# An antibody against a thioesterase domain-containing protein

This site posed the problem of reaching small nonpolar residues and exposed backbone on a surface crowded with charges of both signs. An antibody Fv had to fit against helices, strands and loops without burying polar groups that had no partner.

The target was a thioesterase domain-containing protein: MAERESRPLAWLGIETVKAGRGEVALEMEGRPDFADGDRIHRGFLAVLAQSALEGAIAADAVPGQAASGFDLQCNFTGVARAGERLRAVARVVHSGRRTALAECTITGPQGRLIGTATATFQPAEADG

The starting Fv was: VH: QVQLVQSGAEVKKPGASVKVSCKASGYTFTDYLMNWVRQAPGQGLEWIGWINPGTGSTKYNEKFKGRVTMTRDTSISTAYMELSRLRSDDTAVYYCATTRKYPNPYPEYWGQGTLVTVSS VL: DIQMTQSPSSLSASVGDRVTITCKASQNINDAVAWFQQKPGKAPKALIYSADRLLSGVPSRFSGSGSGTDFTLTISSLQPEDFATYYCQQYWDKPFTFGQGTKLEIK

Predicted starting complex, target first:
């Protein structure tokens, strides 16, 4: 199956800048066409966060494992603005037989906090 | 099959520019980053940068800043790398390469290479 | 820039030998390492990503290991087609950088 290919990431301009076992950093340009006024719509921040969380699970898992999430919880404490380069860093916090938990932090320029996210995944569906 | 087919060898004089093309097939061109890497004769590999063909966004190795421009034409699934103000030490085989192993951005599938020779 | 230092720079071995090539990163790069094989006049061929994950179609005699700063590529029993130059490459932080290469020659 080709479920690990991420077409939405490419056309949104989401780029992997670091990827290691259980940890991923993604970046995305805060394009004006993502914005309502000068504020980036939080839906795009949620896609960035989910992509990073899924990436961290995928980077931790054996090849072929589906990254199927139960939930996504986001807390947006800051504002992302048009023109800002946004960074999401996600880490696997727990990896069990039936569930995995990942956490993500979204930052703007100079590490300014924009939000955090968590997600729970079901990792054990890999068959080759 | 993923296939990357590059333009033919070029001979240039110092100070000139070269534009190498890389035509992609066997996958959705706009979904994956395209890397450019070079190799001087008898030497190792050097990453030049990448382009996101979906957006046109680029990242360049600072060593080449101001001399490299990466572009693409999505209608013919082709990426381009242009290097200006050529010097003799720019003589190298230039490769395009892409990857499909999200989230890992290493160069997985490679073009055949384009020899660029810079001599007087 | 993250430097990748390969050793040895060249190595002679016989068919059937076990060969180990090492690569050391100048800082922690997690497991963000790929390994490549290159034969004269040809483009590099990716063998391994994420330090130890073998790409499809690569013979099982190839394996990788390591995390952090120290990485190895092992060929468990050399075949005639394995004589080539091998490169490691980090993709943890830009610019992505390669080791200087290890030329594996027939003894």
């Amino acid at each position: 199956m080709a479920e690990r290919e991420s077409r939405p990431l490419a056309w949104l301009g989401i780029e992997t800048v670091k990827a290691g076992r259980g940890e991923v950093a993604l970046e995305m340009e805060g394009r004006p066409d993502f914005a309502d006024g000068d504020r980036i719509h939080r839906g795009f921040l949620a896609v960035l966060a989910q992509s990073a969380l899924e990436g961290a699970i995928a980077a931790d898992a054996v090849p072929g494992q589906a990254a199927s999430g139960f939930d996504l919880q986001c807390n947006f404490t800051g504002v992302a603005r048009a023109g800002e380069r946004l960074r999401a860093v996600a880490r696997v916090v727990h990896s069990g037989r039936r569930t995995a938990l990942a956490e993500c932090t979204i930052t703007g320029p100079q590490g300014r906090l924009i939000g955090t996210a968590t997600a729970t995944f079901q990792p054990a569906e890999a068959d080759g | 099959q993923v296939q990357l087919v590059q333009s033919g060898a070029e001979v240039k004089k110092p100070g000139a520019s070269v534009k190498v093309s890389c035509k992609a097939s066997g996958y959705t061109f706009t979904d994956y980053l395209m890397n450019w890497v070079r190799q001087a004769p008898g030497q190792g590999l050097e990453w030049i940068g990448w382009i996101n063909p979906g957006t046109g966004s680029t990242k360049y190795n600072e060593k080449f800043k101001g001399r490299v421009t990466m572009t693409r034409d999505t209608s013919i699934s082709t990426a381009y790398m242009e290097l200006s103000r050529l010097r003799s030490d720019d003589t190298a085989v230039y490769y395009c390469a892409t990857t499909r192993k999200y989230p890992n951005p290493y160069p997985e599938y490679w073009g055949q290479g384009t020899l660029v020779t810079v001599s007087s | 820039d993250i430097q990748m230092t390969q050793s040895p720079s060249s190595l002679s071995a016989s068919v059937g030998d076990r060969v180990t090539i090492t690569c050391k990163a100048s800082q922690n790069i997690n497991d963000a390492v790929a390994w490549f094989q290159q034969k004269p006049g040809k483009a590099p061929k990716a063998l391994i990503y994420s330090a130890d994950r073998l790409l499809s179609g690569v013979p099982s005699r190839f394996s990788g290991s390591g995390s952090g700063t120290d990485f190895t590529l092992t060929i468990s029993s050399l075949q005639p087609e394995d004589f080539a130059t091998y490169y490691c490459q980090q993709y943890w932080d830009k610019p992505f950088t390669f080791g200087q290469g290890t030329k594996l020659e027939i003894k």

The structures and outcomes below are a model's predictions, plausible but never checked by experiment. Antibody residues are marked HC (heavy chain) or LC (light chain) and numbered sequentially along each chain; unmarked residues belong to the target. Each design was compared with the template, the best design up to that point.

At the start, HC Y102 and HC P103 in CDR-H3 lay against the helix bearing G55, while the LC loops gathered around K18 to R21.

## HC Y to T at position 102

This CDR-H3 mutation gave a far poorer predicted binder. HC Y102 had rested against L9 and G55 and hydrogen-bonded to the S51 backbone. With threonine, the complex could not be modelled reliably, probably because so short a side chain could neither cover that surface nor reach the backbone.

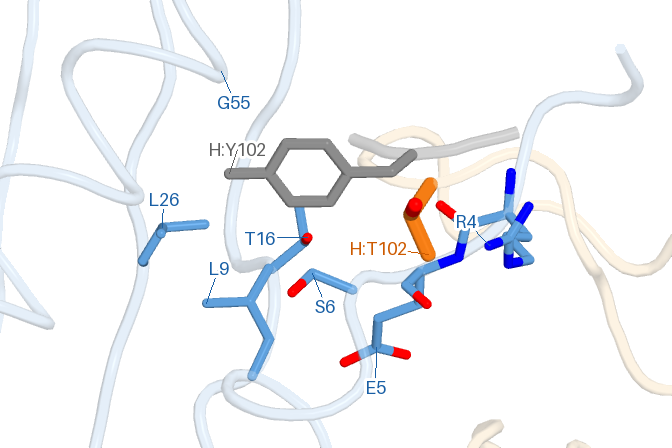
HC Y to T at position 102 near L9 and G55, with the old side chain gray, the new one orange and target residues blue. Dashes in these pictures mark polar contacts in a single prediction; some don't hold up in repeat predictions, and the text doesn't count them.

## HC Y to N at position 102 and LC N to T at position 30

The pair was predicted to impair binding severely. It left the binding mode uncertain, having replaced both the tyrosine and the CDR-L1 asparagine that touched G20 and hydrogen-bonded to the R21 backbone. Losing the ring might have been enough, so the LC mutation could not be judged.

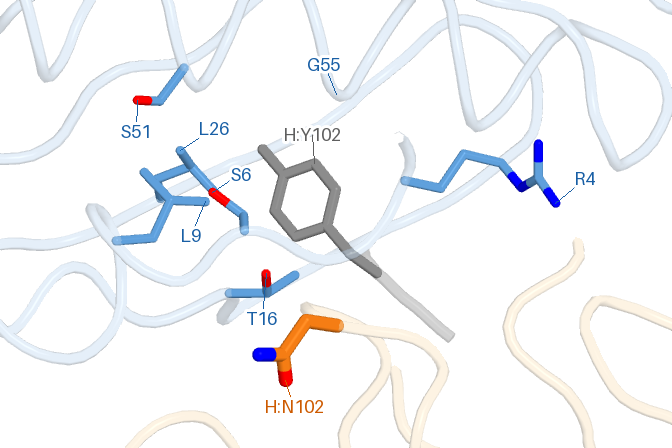
HC Y to N at position 102, laid onto the template's pose, near L9, S51 and G55.

## LC D to Y at position 31

Tyrosine in CDR-L1 was predicted to be beneficial, and this design became the template. LC D31 had touched G20 and formed a salt bridge and a backbone hydrogen bond with R21. LC Y31 simply lay against R21, plausibly because an aromatic face suits arginine and costs less to desolvate than a carboxylate. Elsewhere, HC S57 gained a hydrogen bond to E15, and HC Y102 exchanged L9 for S6.

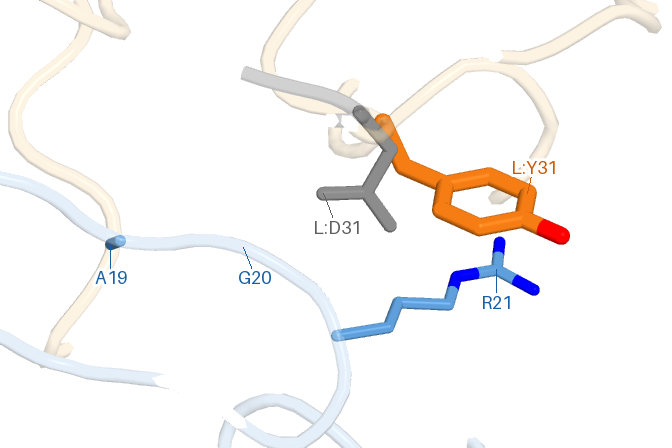
LC D to Y at position 31, beside G20 and R21.

## HC Y to N at position 102 and LC N to T at position 30, on the new template

The same pair again underperformed badly in silico. HC Y102 had been touching S6, R7, P8 and G55 while bonding to the S51 backbone, and the mutant had no dependable placement. LC Y31 evidently could not compensate.

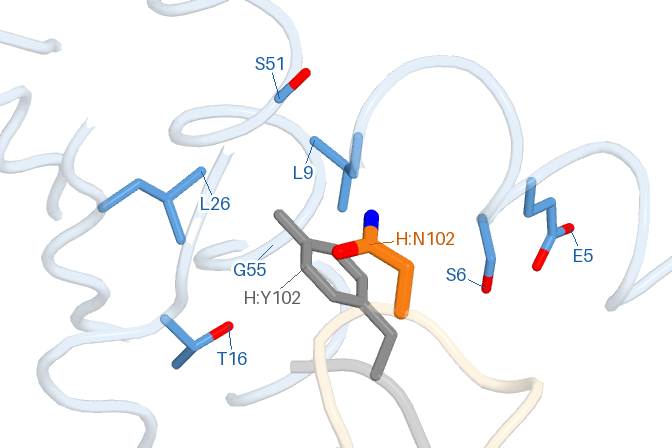
HC Y to N at position 102, near S6, S51 and G55.

## LC Y to E at positions 31 and 49

Together, the glutamates were predicted to be strongly deleterious. LC Y31 had leaned on R21, while framework residue LC Y49 only grazed P63. The model could not place this mutant with confidence. Added charge beside LC D52 may have been unwelcome, but the two mutations were not separated.

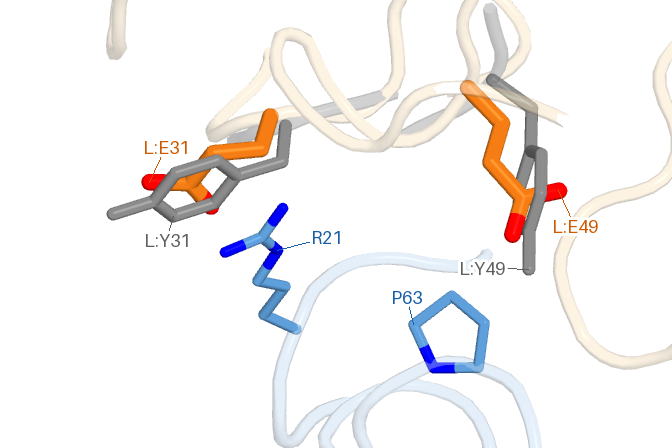
LC Y to E at positions 31 and 49, laid onto the template's pose, with R21 and P63.

## HC N to Y at position 104 and LC Y to L at position 31

This design was a poorer predicted binder. HC N104 in CDR-H3 had only brushed A19, whereas tyrosine reached E3 and A59. LC L31 still touched R21, but HC Y32 and HC Y102 lost P8. Leucine may have suited arginine less well than tyrosine did, though either mutation could have been responsible.

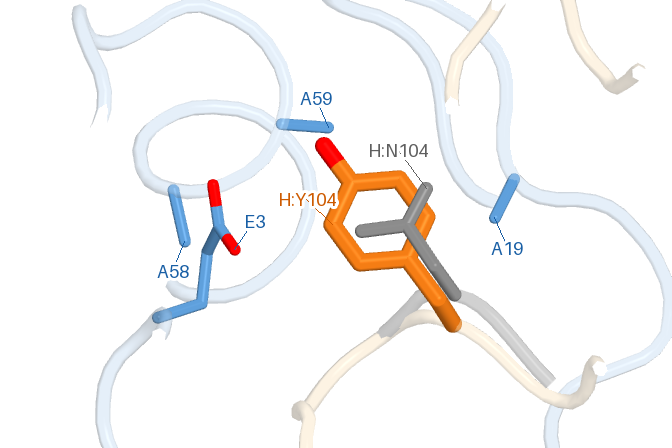
HC N to Y at position 104, near E3, A19 and A59.

## LC S to T at position 50

Adding one methyl group in CDR-L2 was predicted to impair binding greatly. LC S50 had hydrogen-bonded to R21 through both backbone and side chain. Threonine kept the backbone bond but made only nonpolar contact through its side chain, suggesting that branching spoiled the hydroxyl's position. A new salt bridge from HC K101 to E3 did not make up for it.

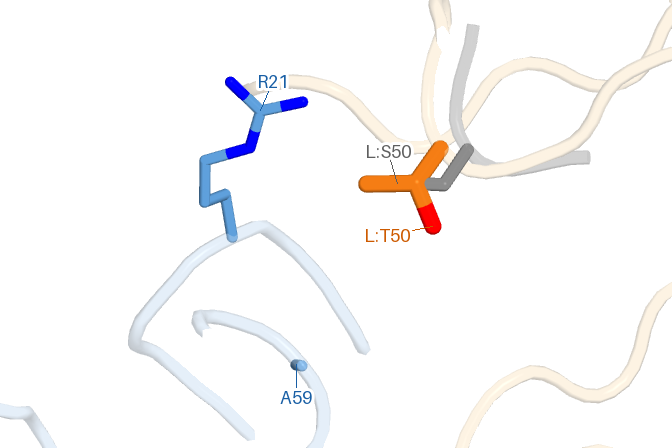
LC S to T at position 50, with R21 and A59.

## LC D to Y at position 52

Tyrosine at this CDR-L2 position made a much poorer predicted binder. It removed the salt bridge from LC D52 to R21, and no trustworthy complex emerged. With LC D31 already gone, R21 probably needed this countercharge, although the ring's bulk may also have interfered.

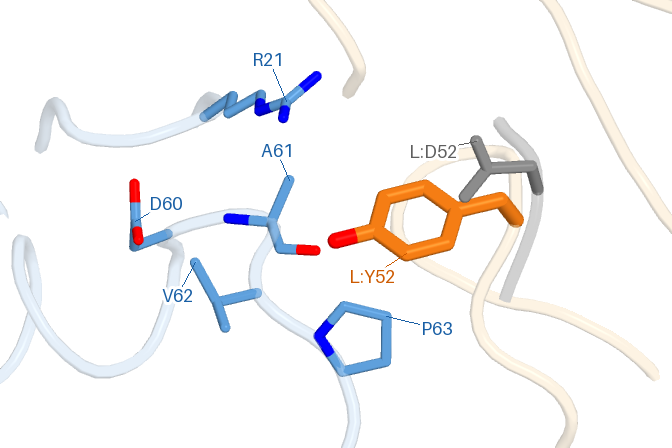
LC D to Y at position 52, near R21 and D60 to P63.

## HC N to V at position 104

Valine was predicted to be neutral, and the template stayed. Like asparagine, it only skimmed A19, while HC Y32 lost contact with P8. Making this side chain nonpolar without lengthening it apparently offered little.

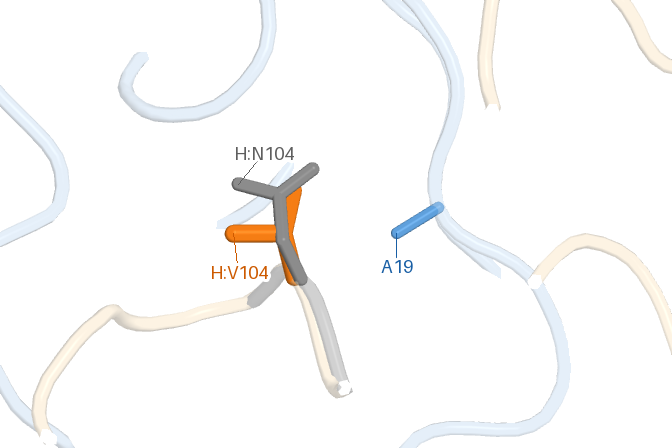
HC N to V at position 104, beside A19.

## HC N to R at position 52, LC N to E at position 30 and LC S to D at position 50

The triple mutant underperformed by a wide margin in silico. HC N52 in CDR-H2 had hydrogen-bonded to E15 and the A10 backbone, and LC N30 and LC S50 to R21. The new charges looked complementary, yet the model found no convincing arrangement. Hydrogen-bond geometry may have mattered more than charge, though no single mutation could be blamed.

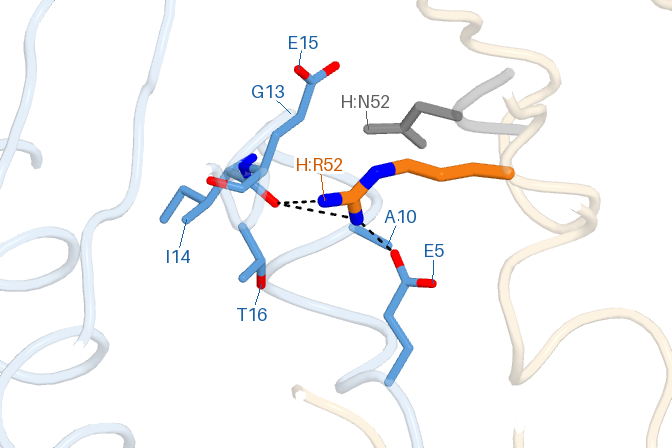
HC N to R at position 52, near A10 and E15.

## HC D to L at position 31 and HC N to S at position 52

Predicted binding was essentially unchanged, and neither mutation was kept. In CDR-H1, leucine settled against E5, S6 and R7, where aspartate had by then made only glancing contacts. Serine lost the asparagine's bonds to A10 and E15, while HC T28 gained one to E5. Gains and losses may have cancelled.

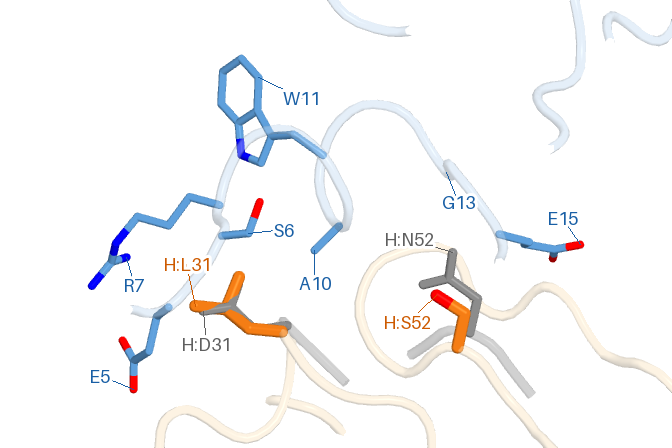
HC D to L at position 31 and HC N to S at position 52, near E5 to R7, A10 and E15.

## HC N to F at position 104, LC Y to W at position 31 and LC W to D at position 92

This combination was predicted to be deleterious. HC F104 reached A59, and LC W31 stayed against R21. In CDR-L3, LC D92 formed a salt bridge with K18 but gave up the tryptophan's cover of A19 and G20. LC N30 and LC S50 also lost hydrogen bonds to R21, so disruption around that loop was a plausible cause.

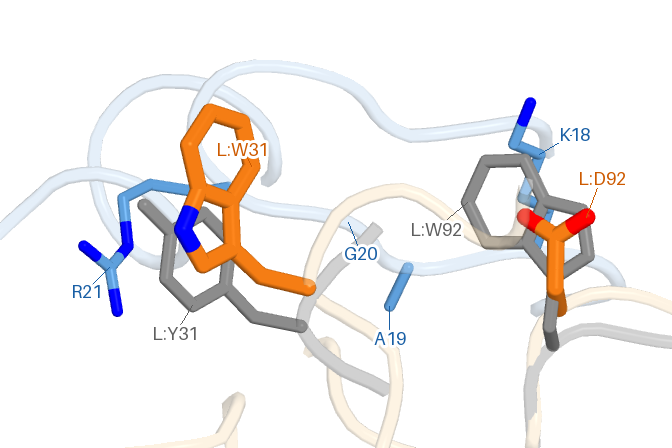
LC W to D at position 92 and LC Y to W at position 31, along K18 to R21.

## HC S to N at position 57 and HC P to L at position 105

These mutations were predicted to improve binding, and both entered the template. HC P105 in CDR-H3 had only brushed A19, whereas leucine lay against T16. In CDR-H2, HC N57 did not keep the serine's bond to E15, though HC T55 gained contact with A10. Better nonpolar cover of the strand may have helped, but neither mutation was tested alone.

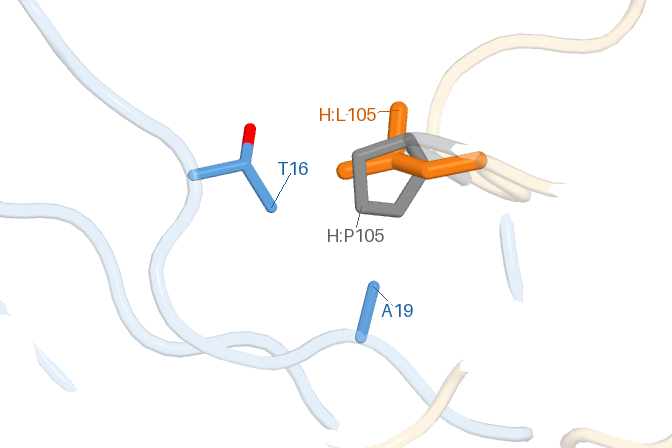
HC P to L at position 105, with T16 and A19.

## HC R to L at position 100 and LC K to S at position 94

This design outperformed the template in silico and replaced it. HC R100 in CDR-H3 had made a backbone-to-backbone hydrogen bond with E3, and LC K94 in CDR-L3 had bonded to the T16 backbone. Neither replacement held a steady contact. The antibody shifted, with HC D31 and HC Y32 moving from R4 to R7 and HC N52 bonding to E15. The contacts did not clearly explain the gain.

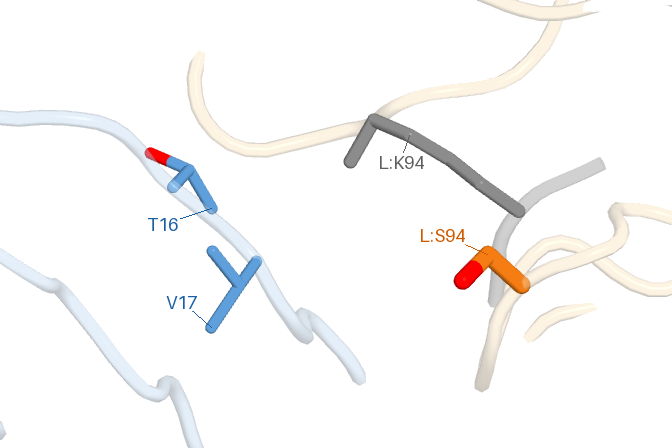
LC K to S at position 94, near T16 and V17.

## HC D to G at position 31, HC N to F at position 104 and LC S to L at position 94

The result was a better predicted binder, and all three mutations were carried forward. HC G31 gave up the aspartate's contacts with R7, HC F104 reached A59, and LC L94, like serine, made no lasting contact. HC Y102 regained L9 and its bond to the S51 backbone, while HC P103 met G55. Better seating of CDR-H3 was a likely explanation, but phenylalanine could not take sole credit, having also appeared in a poorer design.

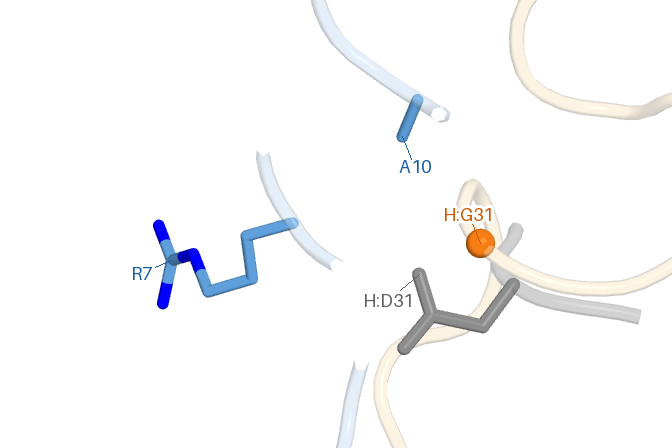
HC D to G at position 31, near R7 and A10.

## HC Y to A at position 102 and LC Y to T at position 91

Shrinking both tyrosines was predicted to impair binding, so the template stood. HC A102 lost L9, G55 and the S51 backbone, while LC T91 in CDR-L3 grazed A19 much as tyrosine had. LC R53 lost V62, and LC W92 its backbone bond to K18. The missing HC ring was the likelier cause, in keeping with the other mutations there.

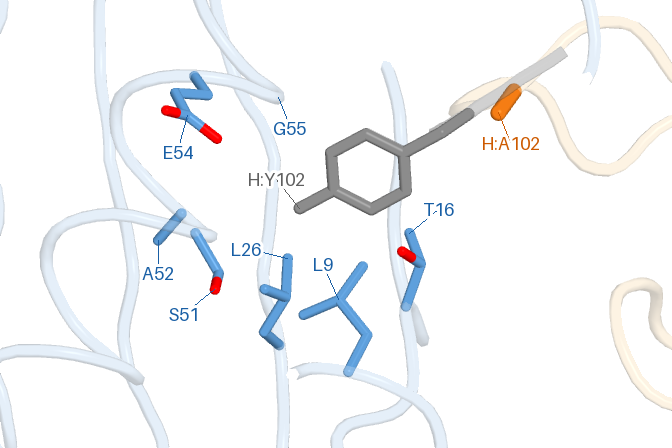
HC Y to A at position 102, near L9, S51 and G55.

## The best design and what the target wanted

The best design was a far better predicted binder than the start, with a confidently modelled interface. It carried HC G31, HC N57, HC L100, HC F104, HC L105, LC Y31 and LC L94.

Its sequence was: VH: QVQLVQSGAEVKKPGASVKVSCKASGYTFTGYLMNWVRQAPGQGLEWIGWINPGTGNTKYNEKFKGRVTMTRDTSISTAYMELSRLRSDDTAVYYCATTLKYPFLYPEYWGQGTLVTVSS VL: DIQMTQSPSSLSASVGDRVTITCKASQNINYAVAWFQQKPGKAPKALIYSADRLLSGVPSRFSGSGSGTDFTLTISSLQPEDFATYYCQQYWDLPFTFGQGTKLEIK

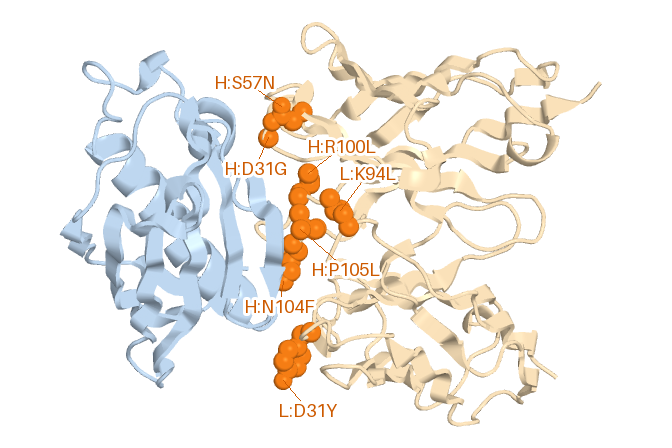
The final complex, with the target pale blue, the binder pale orange and side chains that differ from the start as orange spheres.

The predictions favored a largely nonpolar CDR-H3. HC Y102 supplied a ring for L9 and G55 and a hydroxyl for the S51 backbone, and every design that shrank it fared worse. HC P103 sat among A19, V24, G55, A58 and A59, while HC F104 covered A59 and HC L105 covered T16, although their individual contributions were never isolated.

Around R21, they favored tyrosine at LC 31, an unbranched serine at LC 50 and an acidic side chain at LC 52, with LC N30 bonding to the target's backbone. LC W92 and LC D93 held K18, LC R53 bonded to the backbone of D60 and A61, and the neutral polar HC N52, HC T55 and HC N57 addressed E15.

The predictions argued against small residues at HC 102, branching at LC 50 and exchanging the LC 52 carboxylate for a ring. Designs that added charges in place of fitted rings or hydrogen bonds also fared poorly, even with an opposite charge nearby on the target.